# Recognizing a Strand Edge and Its Flanking Helices on a Bacterial Antitoxin

An exposed β-strand edge poses two chemical problems at once. Its backbone needs hydrogen-bond partners in register, while the nonpolar side chains around it need a cover of matching shape. The target here, a bacterial antitoxin, presented such an edge, rich in valine and flanked by helices.

Target sequence: MKSMSAKEAKNGFGLLLDTARAEPVVIEKHGRPVVVVLSVEQYQRLTGDKEDRTTEMPEGQPAKT

Starting minibinder, 86 residues: SKRYYEFAFILNKDYDYSDEPGGVFSFSDVWKPDKKGKKKAPASFKISVKDEPITATATDADGKPAPERVTKDKNGNWIIAFAFEN

This is the structural model for those sequences.
Amino acid sequence: MKSMSAKEAKNGFGLLLDTARAEPVVIEKHGRPVVVVLSVEQYQRLTGDKEDRTTEMPEGQPAKT
Amino acid sequence: SKRYYEFAFILNKDYDYSDEPGGVFSFSDVWKPDKKGKKKAPASFKISVKDEPITATATDADGKPAPERVTKDKNGNWIIAFAFEN
């Protein structure tokens, strides 16, 4: 597992995502973990569940027929 | 060419955000432009801790809200879609 500071992640966001495609990256502030970033594929593998991405935020556009 | 990749963001629930007056951090998937031939990311995000519950938001490259790029899964973790430019 790689680690990056929050400042490094902000300044090198492309690198963060590129690294996270290969292995989980923990983002730290003051030496304490704040967030872990990983690909959805790795996330599903670690959780052992089939993930459905369902959101309640926008009700979705009304479907037009 | 652009490609979209999705990433899970697992927030540390034990992290004390009350000492972060500017929020935890914000991301942008806007590539940082160099001085000569600017690179840009197609969207930007902000993950902020403000009031309960914790929220995450996203904007597109034009700065408009892009809520479809941010979803919360059944475990309470955030799934965020990013565009990459090769």

All structures and binding effects described here were predicted by computation, and none was measured in a laboratory.

In the starting model, the binder's first strand and the adjoining loop paired with the target backbone from Val34 to Val40. Binder side chains reached target Phe13, Leu17 and Arg21 on one flank and Tyr43 on the other. Each step made replacements in the best binder so far, called the incumbent, which was initially the starting design.

## The paired strand and its nonpolar flanks

Step 1 changed Ala8 to Trp and Phe9 to Val. Compared with the incumbent, the variant was predicted to bind worse. Binder Ala8 had made a backbone hydrogen bond with target Leu38 and rested against Tyr43, while binder Phe9 had covered target Val35 and Val37. The variant had no reliable placement, so crowding by the indole and lost coverage at position 9 remained only possible causes.

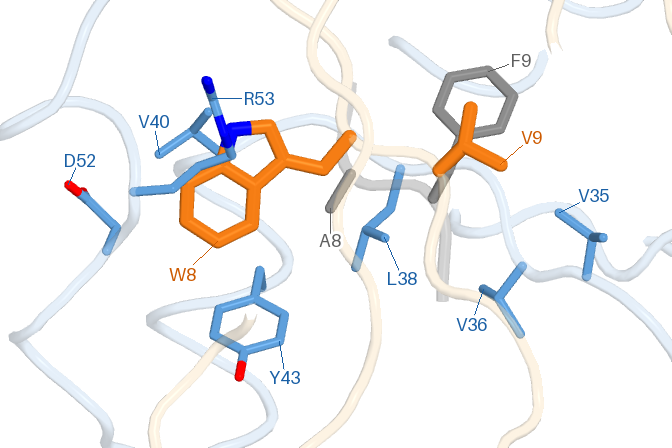
Ala8 to Trp and Phe9 to Val near target Val35, Leu38 and Tyr43, with old side chains gray, new ones orange and target residues blue. These views use one predicted model apiece and draw its polar contacts as dashes; the text follows the consensus of the predictions, so the two can differ.

Step 2 changed Phe9 to Met and Val24 to Ile. In the model, binding moved neither clearly up nor down, and the incumbent stayed. Methionine kept the contacts with target Val35 and Val37, suggesting that a flexible nonpolar chain could stand in for the ring. Binder Ile24 only grazed target Lys29, to which the valine's backbone had been hydrogen-bonded.

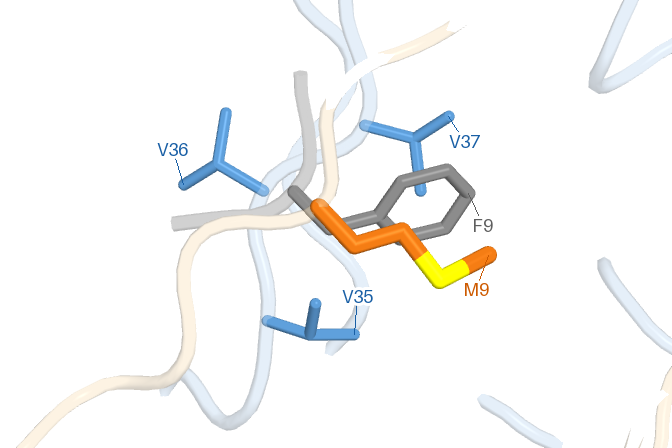
Phe9 to Met beside target Val35, Val36 and Val37.

Step 3 changed Phe25 to Tyr and Phe82 to Asn. Swapped into the incumbent, the pair left predicted binding about the same and was not kept. The pose shifted, and the ring at position 25 traded target Ile27 for Val34 while retaining Val35. Binder Asn82 touched target Leu17 but no longer Phe13. Binder Phe9 now reached both, perhaps compensating.

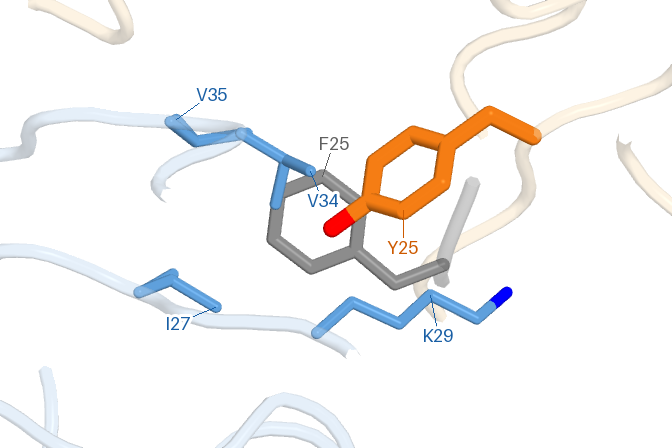
Phe25 to Tyr near target Ile27, Val34 and Val35, with the old binder laid onto the new pose.

Step 4 changed Phe27 to Leu and Phe82 to Gly. Computed binding was judged equivalent, so the incumbent remained. Leucine still met target Phe13, whereas glycine gave up the contacts with target Phe13 and Leu17. Together with the previous step, this suggested that the ring at position 82 was dispensable in this background.

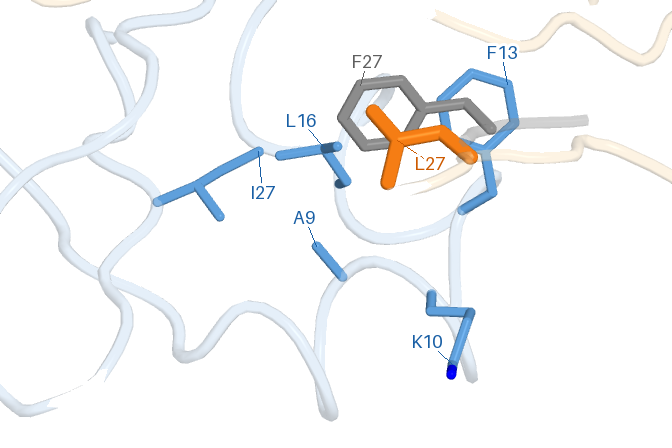
Phe27 to Leu among target Phe13, Leu16 and Ile27.

Step 5 changed Phe9 to Asp and Thr71 to Gln. Modelled binding moved sharply downward, and no dependable pose emerged. Binder Thr71 had made no steady contact, which pointed toward position 9. A carboxylate against target Val35 and Val37 would have to shed water without gaining a polar partner, a cost that methionine had not faced.

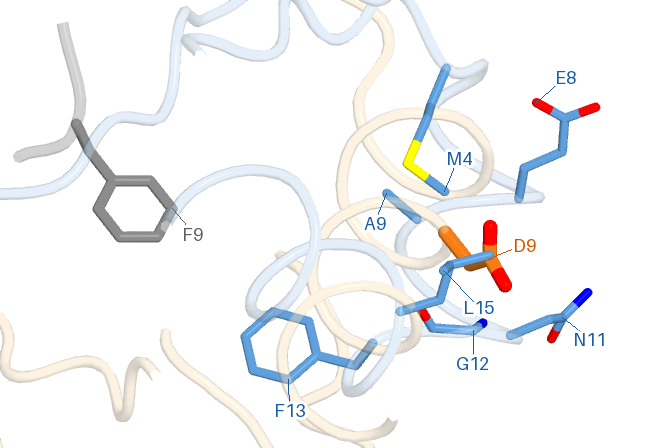
Phe9 to Asp, laid onto the earlier design's pose, with target Ala9, Gly12 and Phe13.

Step 6 changed Ala8 to Ser and Asn77 to Tyr. These replacements impaired predicted binding. Both original residues had touched target Tyr43, and the asparagine had also hydrogen-bonded to it. Added polarity and bulk may have disturbed that fit, but the variant's placement was too uncertain to tell.

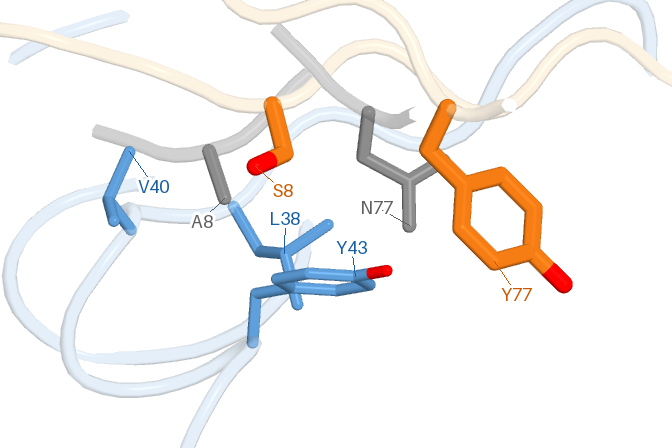
Ala8 to Ser and Asn77 to Tyr near target Leu38, Val40 and Tyr43.

Step 7 changed Phe7 to Tyr and Tyr15 to Arg. Predicted binding was judged level with that of the incumbent, which was retained. Binder Tyr7 preserved most of the ring's packing and added a hydrogen bond to the backbone of target Leu17. Binder Arg15 brought a positive charge close to target Arg32. The effects may have cancelled, or both may have been small.

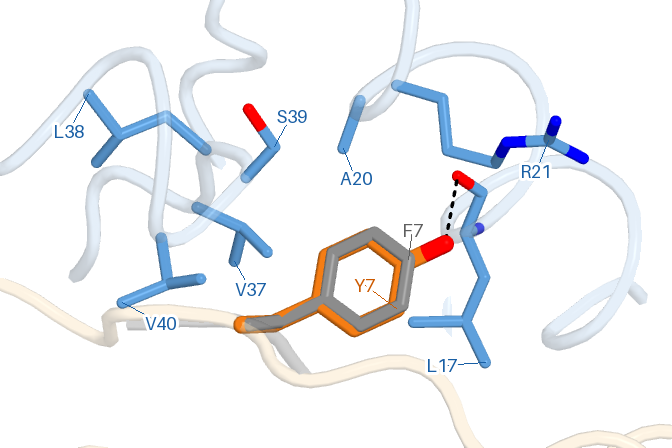
Phe7 to Tyr among target Leu17, Ala20, Arg21 and Val37.

Step 8 changed Ala8 to Thr, Phe9 to Met and Phe25 to Met. According to the model, binding declined, and the complex could not be positioned with confidence. Since Met9 had been tolerated earlier, a branched threonine beside target Tyr43 was one suspect. Removing two binder rings from target Val35 at once was another.

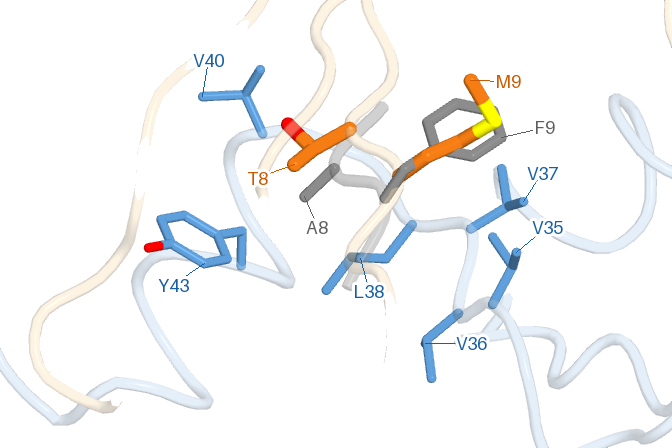
Ala8 to Thr and Phe9 to Met along target Val35, Val37, Leu38 and Tyr43.

## The faces of the target helices

Step 9 changed Asp29 to Leu and Phe84 to Tyr. The pair did not appreciably alter predicted binding and was set aside. Leucine lay against target Phe13, as aspartate had. Position 84 exchanged packing on target Leu17 for a hydrogen bond to Asp18, apparently an even trade.

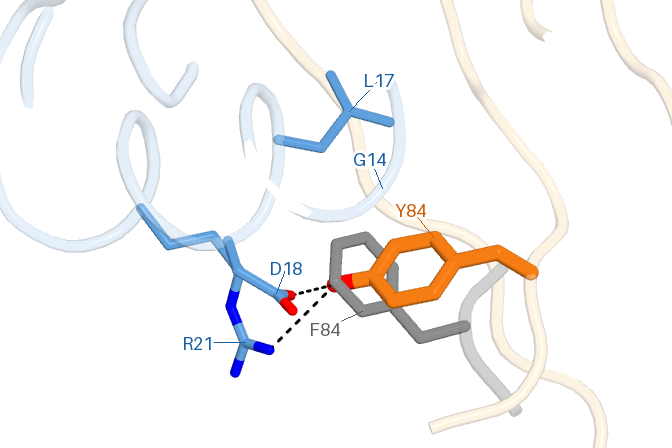
Phe84 to Tyr near target Leu17, Asp18 and Arg21.

Step 10 changed Tyr5 to Gln and Ala81 to Phe. The variant was predicted to bind better and became the incumbent. Binder Gln5 hydrogen-bonded to target Glu41, whereas tyrosine had leaned on target Arg21. Binder Phe81 covered target Val40 and Tyr43, where alanine had made no lasting contact. Burial of that surface was a plausible source of the gain, although the pose shifted and neither replacement was tested alone.

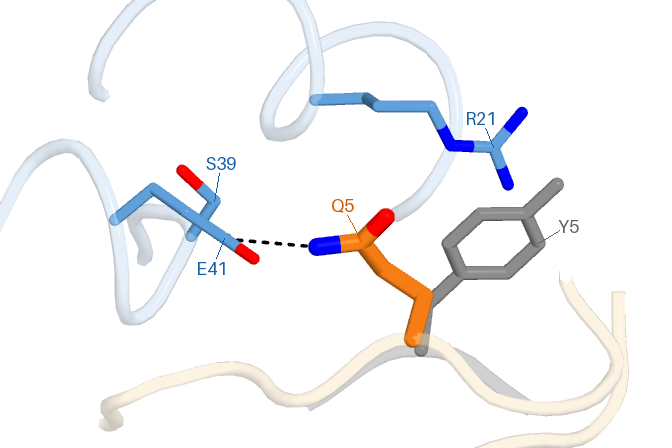
Tyr5 to Gln with target Arg21, Ser39 and Glu41.

Step 11 changed Phe7 to Leu and Ile47 to Glu. Modelled binding fell far below that of the new incumbent, with no trustworthy pose. Leucine may have fitted target Leu17, Ala20 and Val37 less well than the ring. Alternatively, since binder Ile47 had no steady target contact, a charge in its place may have unsettled the binder's own fold.

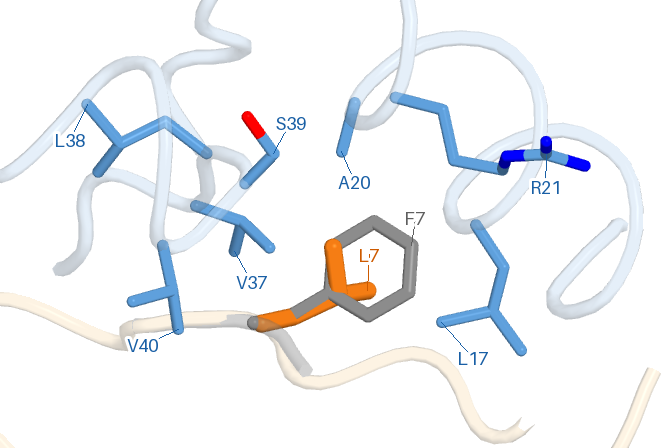
Phe7 to Leu beside target Leu17, Ala20 and Val37.

Step 12 changed Phe7 to Arg and Phe25 to Met. Together they boosted predicted binding, and both were carried forward. Arginine kept the ring's packing partners, probably through its long aliphatic stem, and also touched target Arg21 and hydrogen-bonded to the Leu17 backbone. Binder Met25 lay against target Lys10 and Val35. Elsewhere, binder Glu20 gained a salt bridge with target Lys10, and binder Ser28 a backbone hydrogen bond with target Phe13, so the benefit may have been distributed.

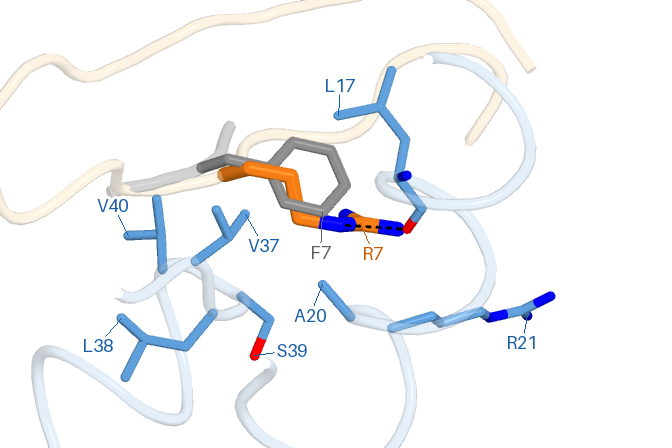
Phe7 to Arg among target Leu17, Ala20, Arg21 and Val37.

## The binder's amino terminus and first strand

Step 13 changed Gln5 to Tyr, Arg7 to Phe and Glu68 to Thr. Computed binding was judged better, making this variant the incumbent. The restored Tyr5 now paired its backbone with target Thr55 and lay along Thr55, Glu56 and Met57 in the target's tail. Binder Arg3 and Tyr4 engaged the same segment. Binder Phe7 packed on target Leu17, Ala20 and Arg21, while binder Thr68 made no steady contact. The extended interface was the likeliest explanation.

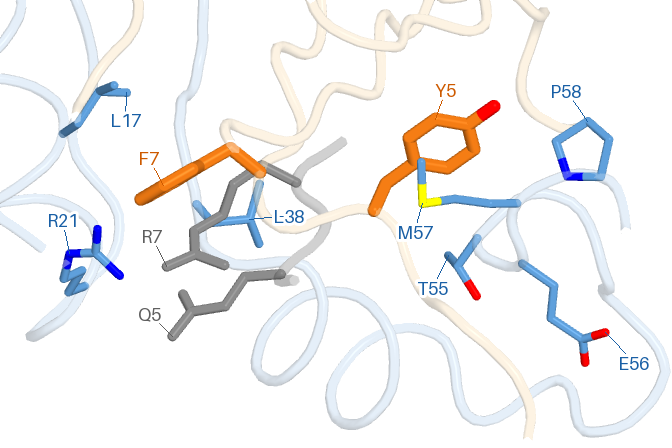
Arg7 to Phe and Gln5 to Tyr with target Leu17, Arg21, Thr55 and Met57, the old binder laid onto the new pose.

Step 14 changed Arg3 to Met, Glu6 to Tyr and Met25 to Phe. Relative to the incumbent, modelled binding moved downward. Binder Met3 lost arginine's backbone bond and packing with target Met57, and binder Tyr4 and Tyr5 also lost tail contacts. Position 6 kept its backbone bond to target Val40, while position 25 exchanged target Lys10 for Val34. Loosening of the tail probably contributed.

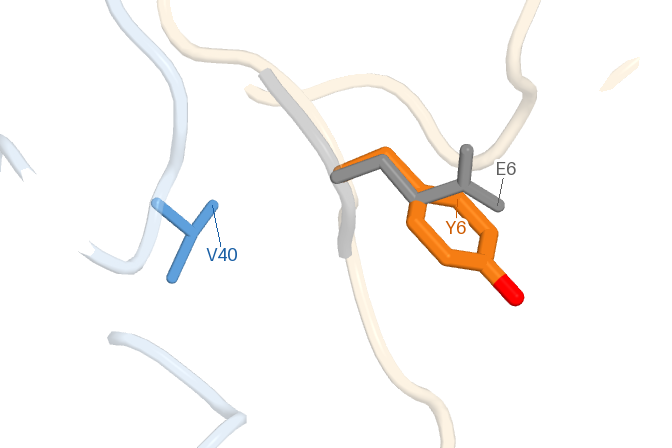
Glu6 to Tyr beside target Val40.

Step 15 changed Ala8 to Ile and Glu20 to Asp. Placed in the incumbent, they weakened predicted binding. Local contacts did not explain this: isoleucine kept the backbone bond and added packing on target Leu38, Val40 and Tyr43, and aspartate still bridged target Lys10 and Lys29. Binder Tyr4 and Tyr5 did lose some packing on the tail, hinting at an indirect cost.

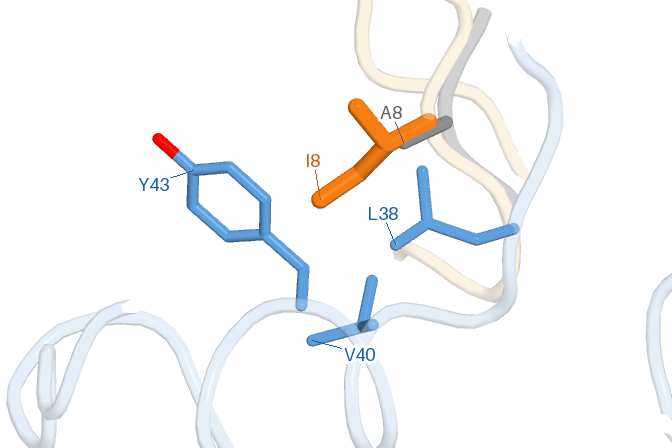
Ala8 to Ile against target Leu38, Val40 and Tyr43.

## The loops at either end of the strand

Step 16 changed Arg3 to Glu and Lys38 to Arg. The variant was predicted to bind worse than the incumbent. Binder position 38 had no steady contact in either form, but binder Glu3 let go of target Met57, and binder Tyr5 lost its pairing with target Thr55. As with methionine, removal of Arg3 coincided with a less engaged tail.

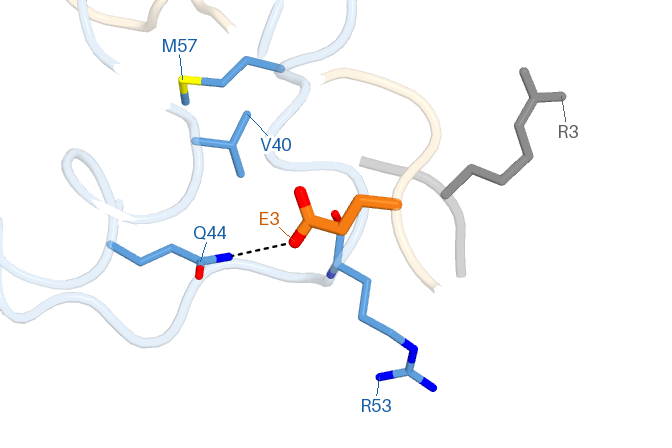
Arg3 to Glu with target Gln44, Arg53 and Met57.

Step 17 changed Tyr15 to Arg and Phe82 to Tyr. In the model, binding dropped. Binder Tyr15 had rested on target Lys29, Arg32 and Val34, whereas arginine packed only on Val34 and sat near the like charge of Arg32. Binder Tyr82 kept the old ring's contacts. Because Arg15 had been tolerated in step 7, any penalty for it seemed to depend on context.

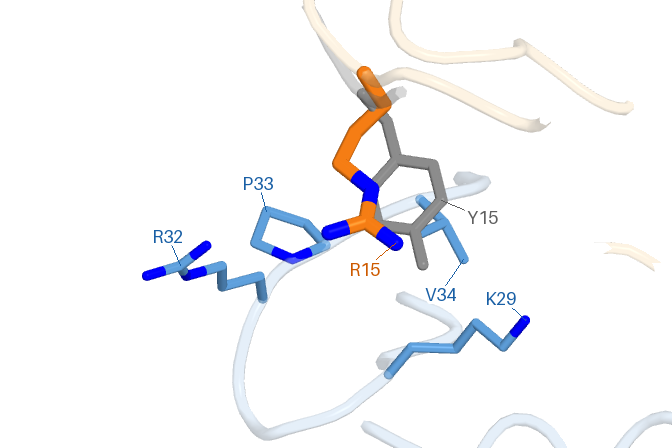
Tyr15 to Arg near target Lys29, Arg32 and Val34.

Step 18 changed Tyr4 to Thr, Tyr17 to Phe and Pro42 to Ile. The set impaired predicted binding, and the incumbent stood. Threonine lost the ring's contacts with target Thr55 and Glu56, and its neighbors lost their backbone bonds to the tail. Lacking a hydroxyl, binder Phe17 no longer hydrogen-bonded to the backbone of target Val34. New packing of binder Ile42 on target Phe13 apparently did not compensate.

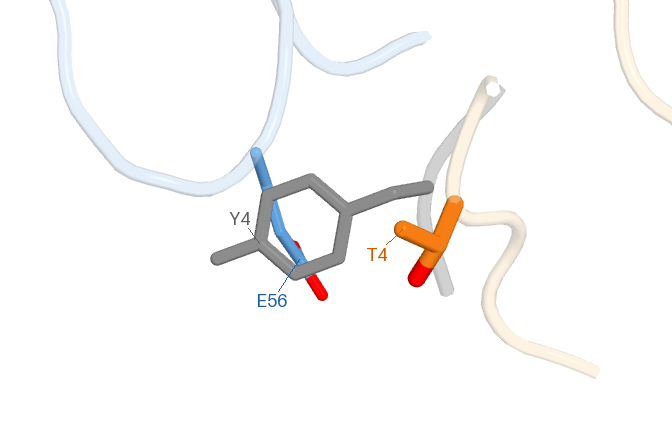
Tyr4 to Thr near target Glu56, with the old binder laid onto the new pose.

## The interface as a whole

The best design was that of step 13, predicted to bind far better than the start. With positions 5 and 7 restored, its net replacements were Phe25 to Met, Glu68 to Thr and Ala81 to Phe.

Final sequence: SKRYYEFAFILNKDYDYSDEPGGVMSFSDVWKPDKKGKKKAPASFKISVKDEPITATATDADGKPAPTRVTKDKNGNWIIFFAFEN

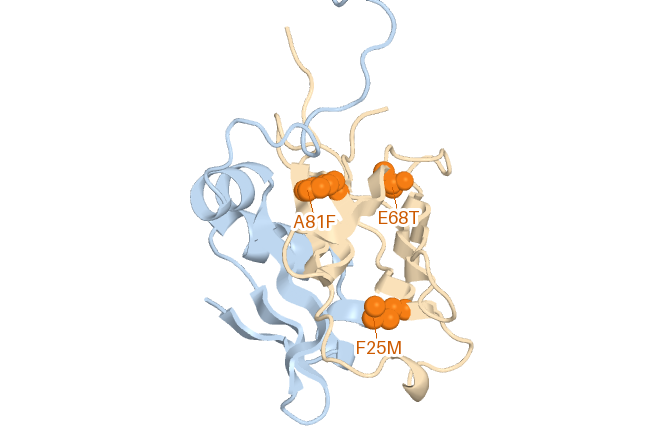
The final complex, with the target pale blue, the binder pale orange and side chains that differ from the start as orange spheres.

The predictions favored a binder that paired with the target's strand edge through the backbones of positions 6, 8, 10 and 12. Along that strand they favored alanine at 8 and a sizeable nonpolar residue at 9, while position 7 accepted an aromatic ring or arginine. On the flanks, the best model placed binder Phe81 over target Val40 and Tyr43, binder Met25 against target Lys10 and Val35, and binder Glu20 within reach of target Lys10 and Lys29. Binder Arg3, Tyr4 and Tyr5 held the target's tail, and binder Tyr15 and Tyr17 covered target Val34.

The predictions disfavored variants with aspartate at 9, larger residues at 8, leucine at 7 combined with glutamate at 47, or replacements at 3 and 4 that accompanied release of the tail. Because replacements always came in groups, each of these preferences remained an inference.